The target is a tyrosine-protein phosphatase from Gracilibacillus: MFTRLSLPPRYIPGKFENNKDSIINLVKKLNDTLQKEKIKISILPSQTIRIDGKMIEQLTQSKLIGYGTDPTYIFIEIMYDHIPQYTQQLCYDLQLIGFKPVLVHPEKNNVIQEEPNTLYSLVKNGALVQISAKSICGKKGRKIQKCAQQLLKHNLVHFVGSDTAETKRYFLQPAWKILKRNLPIEQFYLLQENMNLLEEAKTVQGEEPQRIKKKKILGII

The starting design is a 63-residue minibinder: MEKPRFSVLVKARDGNFKSIEELEEELEKFKDVLAEFGLEIVSEIYLFNDGNNFPAVAEIEER

This is the structural model for those sequences.
């Protein structure tokens, strides 16, 4: 994981400020060096932000980083066991000031697993959704996998991403194989196009979301 | 630790990586460049190119 150098590491002023401009400038310098050394990687500044009622304030104060410039995507992580009451209003307010909210791994949220139309309402009102490759592969359990499949089936998913959790196993290739096998071909290619558009920081349009139909089993179960 | 931390999307510069071995090789070179800047990856995600360019997130801290 860590590489130790025999020489003192180079220090770049401003990277400790943890503000938008300092990080953008550092990333530009890193990309210039990567290109000069013919390394086939480029990087873009990004941030997955834990949902917080003060996100609008922090964004307007340049304390948080979105992805892209027109549009700017804001990747938002919600808790596993609850959805804050302000979530729909926050997503609406972000869009009013020109951001596109992307909800990250909602299939891991217990409220959404039990009542997935909570997510339908957010998507219907303009939120985008990224699910985890691990969820698709079943590595987080069957309940999460079934939730991810359900969200995919109802046009509630726009992106597939890697889980950034500490135990790292790369699951994007296995996940895309599963999707290619199990999704209608049009939906599979739409998801791949969404990933290309996101990489280019271009506008992503989802298909019309569909409400999830669940039978209520009253008094029997 | 309250070290400054930022995230980057990591992708192929041009097109796609040919294999996971190429990705891993380029990622090691990326880590060497980060070290020259006094930086390190504290969360590691491998990009896999199944004919498509898929970004991943890496978290980077000052060493």
């Amino acid at each position: 994981m860590f590489t130790r150098l025999s020489l003192p590491p180079r220090y770049i002023p401003g990277k400790f400020e943890n503000n938008k401009d300092s990080i953008i400038n550092l990333v530009k310098k890193l990309n210039d060096t990567l290109q000069k050394e013919k390394i086939k990687i480029s990087i873009l500044p990004s941030q997955t932000i834990r949902i917080d009622g003060k996100m609008i304030e922090q964004l307007t104060q340049s304390k948080l980083i979105g992805y892209g410039t027109d549009p700017t995507y804001i990747f938002i992580e919600i808790m596993y066991d609850h959805i804050p009451q302000y979530t729909q209003q926050l997503c609406y307010d972000l869009q009013l000031i020109g951001f596109k909210p992307v909800l990250v791994h909602p299939e891991k949220n217990n409220v959404i697993q039990e009542e997935p139309n909570t997510l339908y309402s957010l998507v219907k009102n303009g939120a985008l959704v990224q699910i985890s490759a691990k969820s698709i592969c079943g590595k987080k359990g069957r309940k999460i996998q079934k939730c991810a499949q359900q969200l995919l089936k109802h046009n509630l998913v726009h992106f597939v991403g890697s889980d950034t959790a500490e135990t790292k196993r790369y699951f994007l290739q296995p996940a895309w194989k599963i999707l290619k096998r199990n999704l209608p071909i049009e939906q599979f290619y739409l998801l791949q196009e969404n990933m290309n558009l996101l990489e280019e920081a271009k506008t992503v349009q989802g298909e019309e979301p569909q409400r999830i139909k669940k039978k209520k089993i009253l008094g029997i179960i | 630790m309250e070290k400054p931390r930022f995230s980057v999307l990591v992708k192929a510069r041009d097109g796609n990586f040919k294999s996971i071995e190429e990705l891993e090789e380029e990622l090691e070179k990326f880590k060497d460049v980060l070290a020259e800047f006094g930086l390190e990856i504290v969360s590691e995600i491998y990009l896999f190119n199944d004919g498509n360019n898929f970004p991943a997130v890496a978290e980077i801290e000052e060493r």

All structures and outcomes here are computed predictions, not measurements.

The binder's first strand pairs with a target strand through backbone hydrogen bonds at target S42, L44 and S46. Binder F30, L34 and F37, on the helix, cover a hydrophobic patch that includes target L30, L34 and I43. Binder R13 holds the target's backbone around K40, while binder F54 and P55, on the third strand, rest against target M195.

## Variant 1

E22D/F54Y/V57I/A58V is predicted to be tolerated, with no clear change, and the starting design stays. The pose shifts. The shorter D22 loses the salt bridge to target K40, and Y54 leaves target M195, so neither contact seems essential. Positions 57 and 58 have no steady contact before or after.

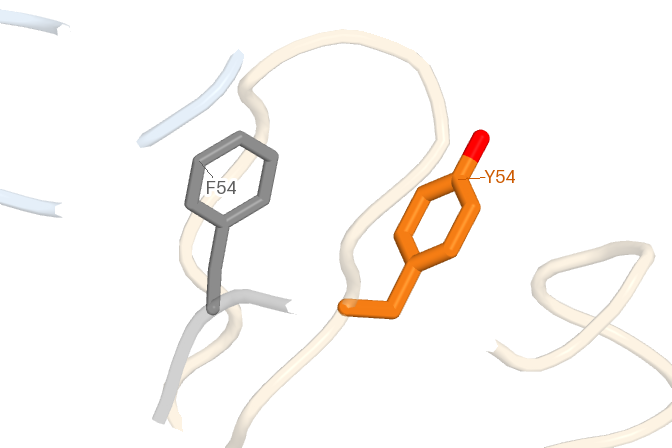
F54Y with the old binder laid onto the new pose, old side chain gray and new orange; target residues, blue in these close-ups, are too distant to be drawn. In every panel, a dashed line is a polar contact in that particular model; the text follows the consensus of the predictions, so the two can differ.

## Variant 2

R5F/K31T/F54Y is also predicted to be tolerated, leaving the starting design in place. The pose moves, and Y54 again loses target M195. Binder R5 only grazed target N18, K31 had no steady contact, and neither replacement finds a partner, which may explain the neutral result.

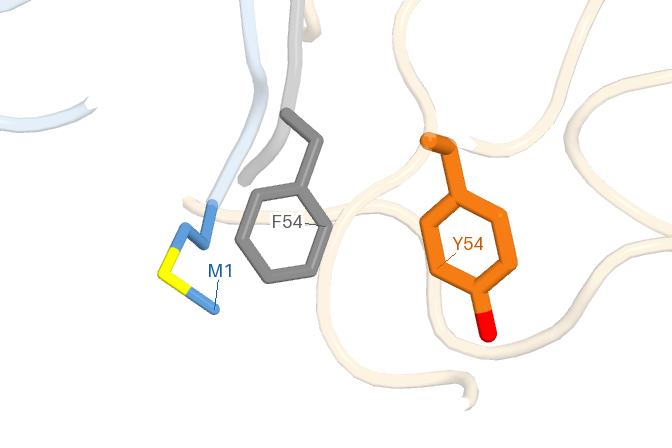
F54Y with the old binder laid onto the new pose, shown with target M1.

## Variant 3

L9M/F48L/P55F/V57R is predicted to be advantageous and becomes the best design so far. In a shifted pose, the long R57 reaches target F75, which valine did not, and F55 adds target E199 to its contact with M195. M9 keeps leucine's backbone bond to target L44 and its packing on Y67, while position 48 remains marginal. Greater reach from the third strand plausibly helps, though no mutation is isolated.

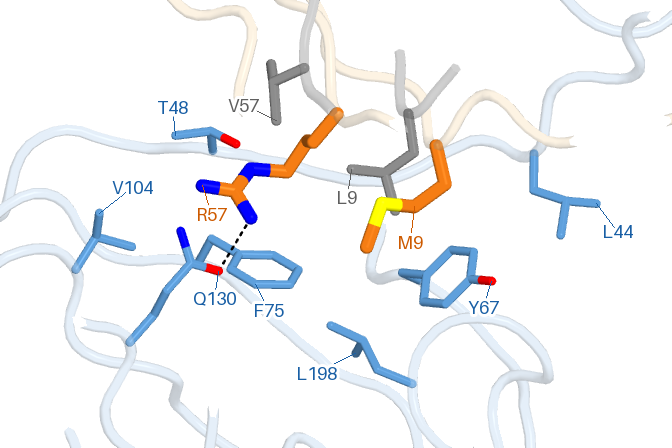
L9M and V57R with target residues including L44, T48, Y67 and F75.

## Variant 4

F30Y/L39P/S43A/R57F is predicted to be strongly damaging and is discarded. No reliable pose emerges, so only the old contacts offer clues. Binder F30 lay against target L34 and I43, where a hydroxyl may be unwelcome, and R57 against target F75. Proline at 39, which replaces a leucine touching target L26, could disrupt the second strand.

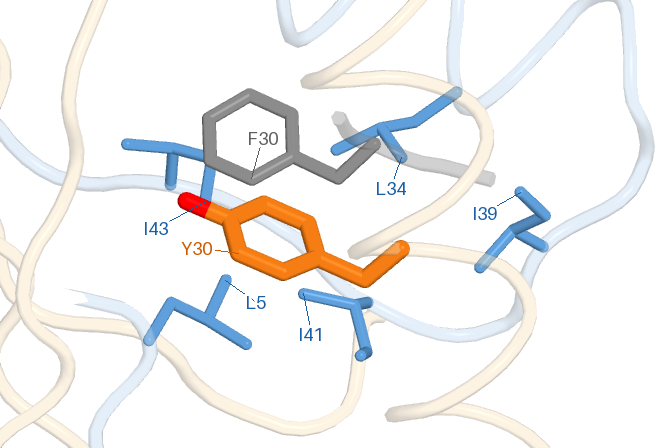
F30Y with target L5, L34, I39, I41 and I43.

## Variant 5

F17M/L48F/E59D is predicted to be damaging and is not kept. In the binder loop, M17 retains target K40 but loses I41, perhaps for want of a broad ring. Strand residue F48 gains target Q130, G161 and M195, and position 59 has no steady contact either way. Extra contacts at one position do not guarantee a better design.

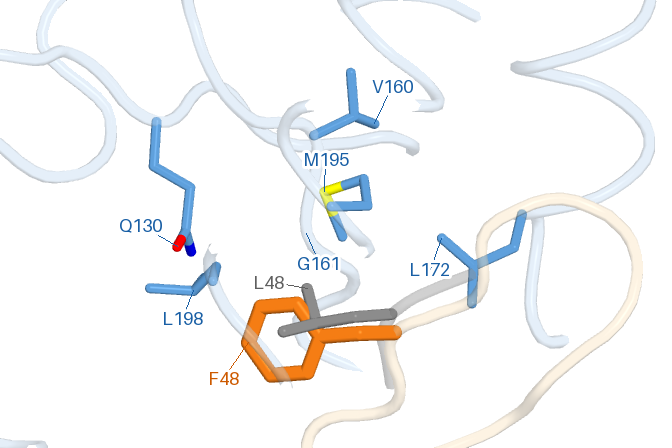
L48F with target Q130, V160, G161, L172, M195 and L198.

## Variant 6

The pair F17Y/L39V is predicted to be strongly damaging and is dropped. Y17 gains a hydrogen bond to the backbone of target K40 but loses I41, while V39 still touches target L26. The pose shifts, and binder V8 loses target I43 and L44. These conservative changes may therefore unsettle the central strand's packing.

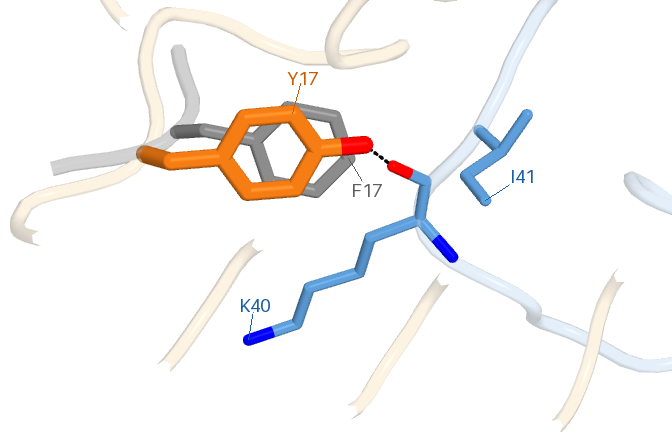
F17Y with target K40 and I41.

## Variant 7

I20L/L47Y/G51K is predicted to be strongly advantageous, and all three mutations carry forward. On the second strand, L47 only brushed the target. Y47 packs against target Q130, V160, G161, M195 and L198 and hydrogen-bonds to Q130. A ring with a polar tip suits this mixed pocket and is the likeliest contributor, although it is not tested alone. Helix position 20 moves from target R169 to Y170, and loop position 51 stays peripheral.

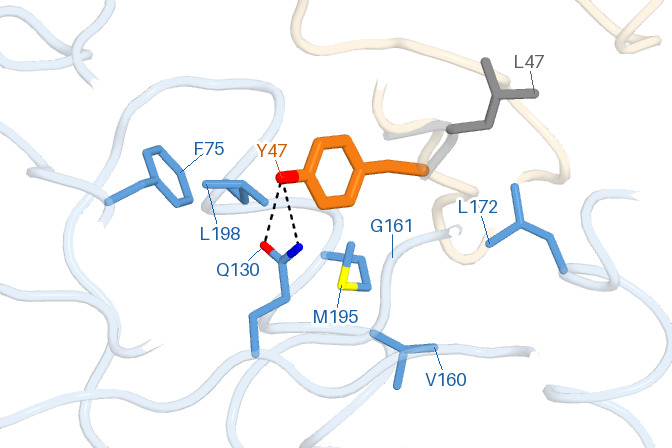
L47Y with target residues including Q130, V160, G161, M195 and L198.

## Variant 8

K11L/E26V is predicted to be tolerated but brings no clear gain, so variant 7 remains the best design so far. L11 keeps the strand's backbone bond to target S42 and trades a hydrogen bond to target E199 for packing on L44. On the helix, V26 retains target I41 but loses I39 and K40. The new hydrophobic contact may offset these losses.

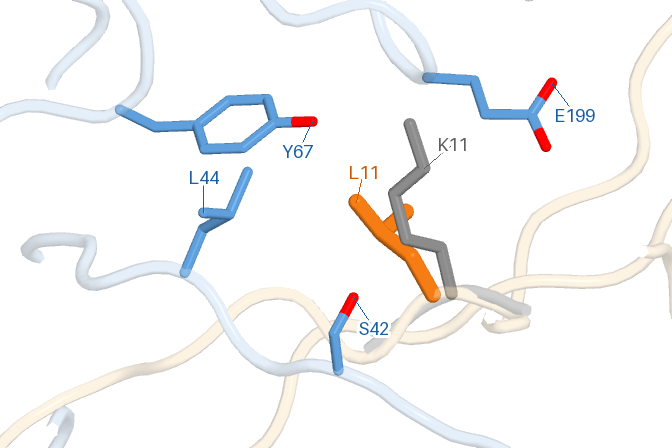
K11L with target S42, L44, Y67 and E199.

## Variant 9

R13L/L34F is predicted to be damaging and is set aside. Loop residue R13 donated hydrogen bonds to the backbone of target I39 and I41. Leucine keeps the main-chain bond to target K40, but its side chain cannot donate, a plausible cost. Binder F34 adds target I43 to its existing contact with L30, without rescuing the pair.

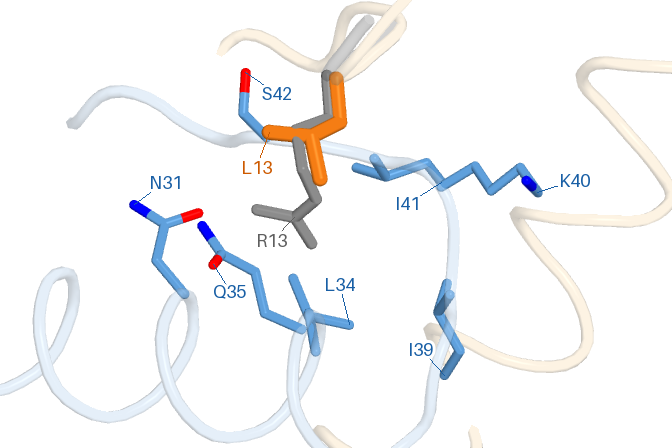
R13L with target residues including Q35, I39, K40, I41 and S42.

## Variant 10

P4L/D50G is predicted to be advantageous and becomes the best design so far. Near the binder's N-terminus, L4 keeps target F16 and N18 and also reaches I23, plausibly extending the hydrophobic interface. In the loop, G50 keeps the backbone hydrogen bond to target N196 but gives up aspartate's side-chain bond there and its contact with Q192. Glycine might ease the turn, so either mutation could be responsible.

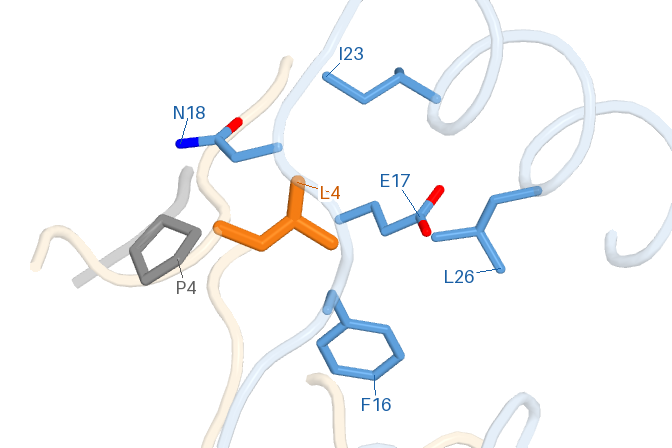
P4L with target F16, E17, N18, I23 and L26.

## Variant 11

E59P/E62D is predicted to be strongly damaging and is discarded. Both third-strand positions lose their partners: E59 hydrogen-bonded to target T48, and E62 lay against target F16. Aspartate at 62 may be too short. Proline lacks a backbone NH and could distort the sheet, consistent with binder L4 and S7 also losing contacts.

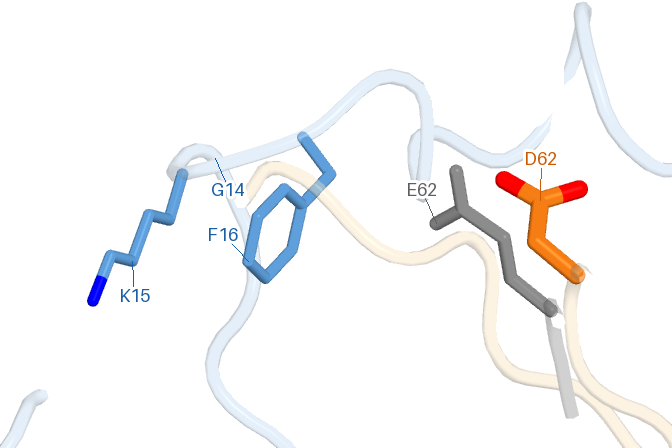
E62D with target G14, K15 and F16.

## Variant 12

K3H/F17V/R57K is predicted to be damaging and is not carried forward. K57 preserves arginine's contacts with target T48 and F75, and H3 turns a glancing contact with target N18 into a backbone hydrogen bond. The small V17 loses both target K40 and I41, making it the likeliest culprit.

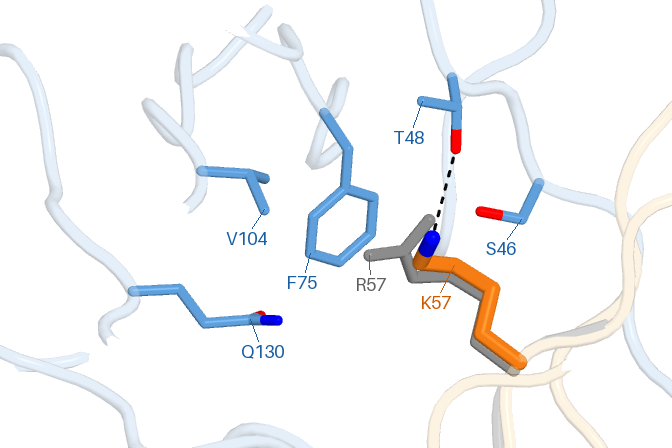
R57K with target S46, T48, F75, V104 and Q130.

## Variant 13

L4G/F37L/L39I/F54N is predicted to be damaging, so variant 10 stands. G4 keeps only a faint contact with target F16, and N54 loses phenylalanine's packing on target L172 and Q173. Binder position 37 exchanges target L26 and L30 for L7 and Y11, while position 39 exchanges target L26 for F16. The loss of hydrophobic coverage probably matters, but cannot be pinned on one mutation.

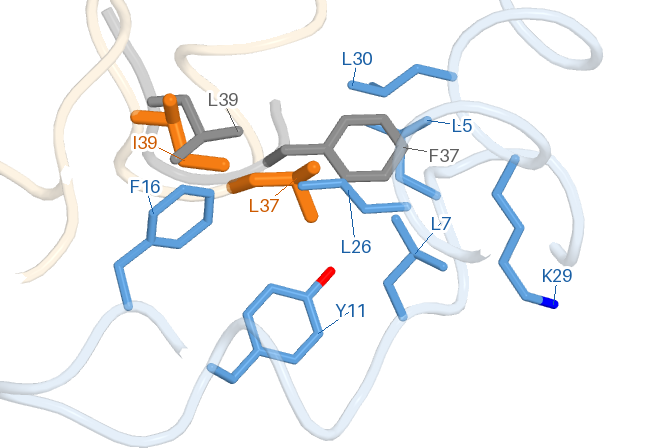
F37L and L39I with target residues including L7, Y11, F16, L26 and L30.

## Variant 14

M9L/F55P, which restores two starting residues, is predicted to be strongly damaging and is dropped. L9 keeps its backbone bond and gains packing on target L44 and E199, but loses F75. P55 retains target E199 and loses L198. Methionine's reach and phenylalanine's ring seem to suit this region better, although the two reversions are not separated.

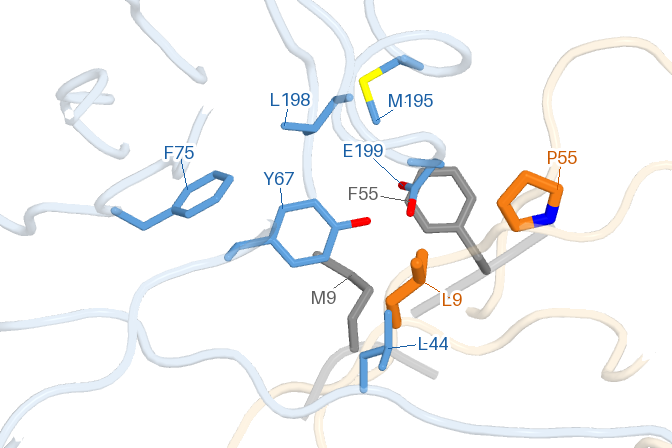
M9L and F55P with target L44, Y67, F75, M195, L198 and E199.

## Variant 15

S7Q/E24K/N49I is predicted to be strongly damaging and is not kept. Q7 still bonds to target S46 and T48, but loses Q47 and serine's bond to the T48 backbone. On the helix, K24 loses glutamate's hydrogen bond to target Y170. I49 turns to target L172 and W176, giving up asparagine's bonds to N196 and E199. The new packing apparently cannot replace these polar links.

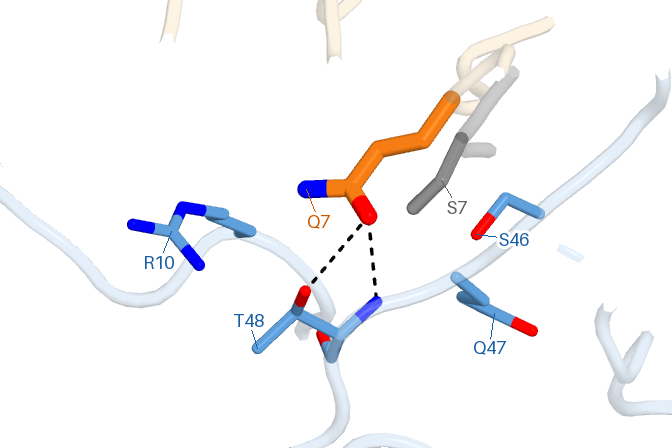
S7Q with target R10, S46, Q47 and T48.

## Variant 16

S7L/F30V/G38Q is predicted to be damaging and is set aside. L7 keeps only the backbone bond to target S46, losing both bonds to T48. The smaller V30 retains target L34 and I41 but loses I43, and loop position 38 has no steady contact before or after. Both the missing hydroxyl and the missing ring could contribute.

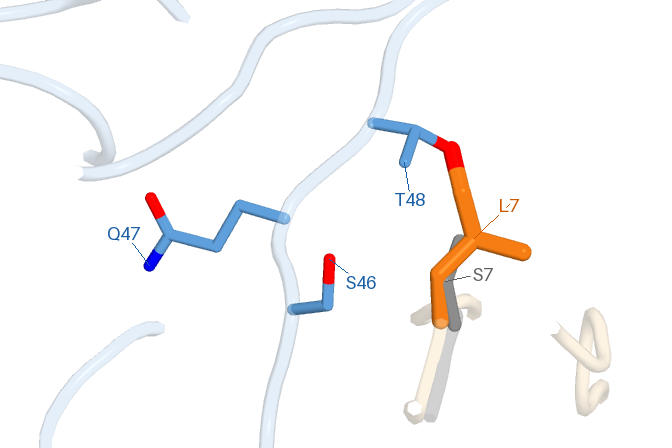
S7L with target S46, Q47 and T48.

## What this target wants

Variant 10 is the best design overall, predicted to be strongly advantageous relative to the start. It carries P4L/L9M/I20L/L47Y/F48L/D50G/G51K/P55F/V57R.

Final sequence: MEKLRFSVMVKARDGNFKSLEELEEELEKFKDVLAEFGLEIVSEIYYLNGKNNFFARAEIEER

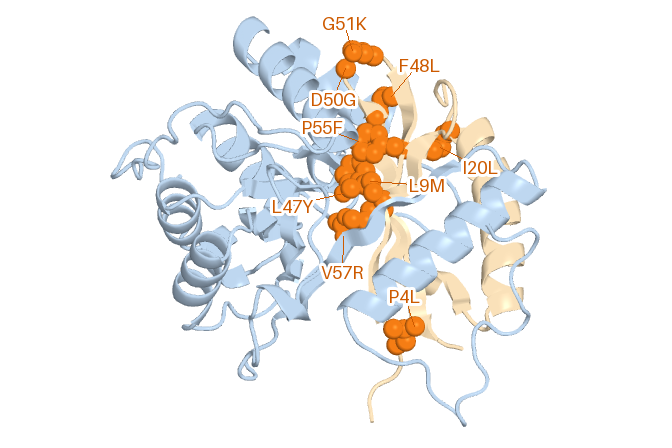
The final complex, with the target pale blue, the binder pale orange and side chains that differ from the start as orange spheres.

Because mutations came in groups, preferences at single positions are inferences. The predictions favor keeping binder positions 7, 9 and 11 paired with the target strand, with a small hydroxyl at 7 for target T48 and a long, flexible methionine at 9 for Y67 and F75. On the binder's other strands, they favor tyrosine at 47 in the pocket by target Q130, phenylalanine at 55 against L198, and a long side chain such as arginine at 57.

The hydrophobic surfaces appear to want binder L4, F17, F30, F37 and L39. Polar partners seem best kept at binder R13 for the target backbone, E24 for target Y170, and N49 for target N196 and E199. The side chains at 11 and 26 look more forgiving.

The predictions argue against putting proline in the binder's strands, shrinking its hydrophobic anchors, adding a hydroxyl to the ring at 17 or 30, and replacing the hydrogen-bonding side chains at 7, 13 or 49 with purely hydrophobic ones.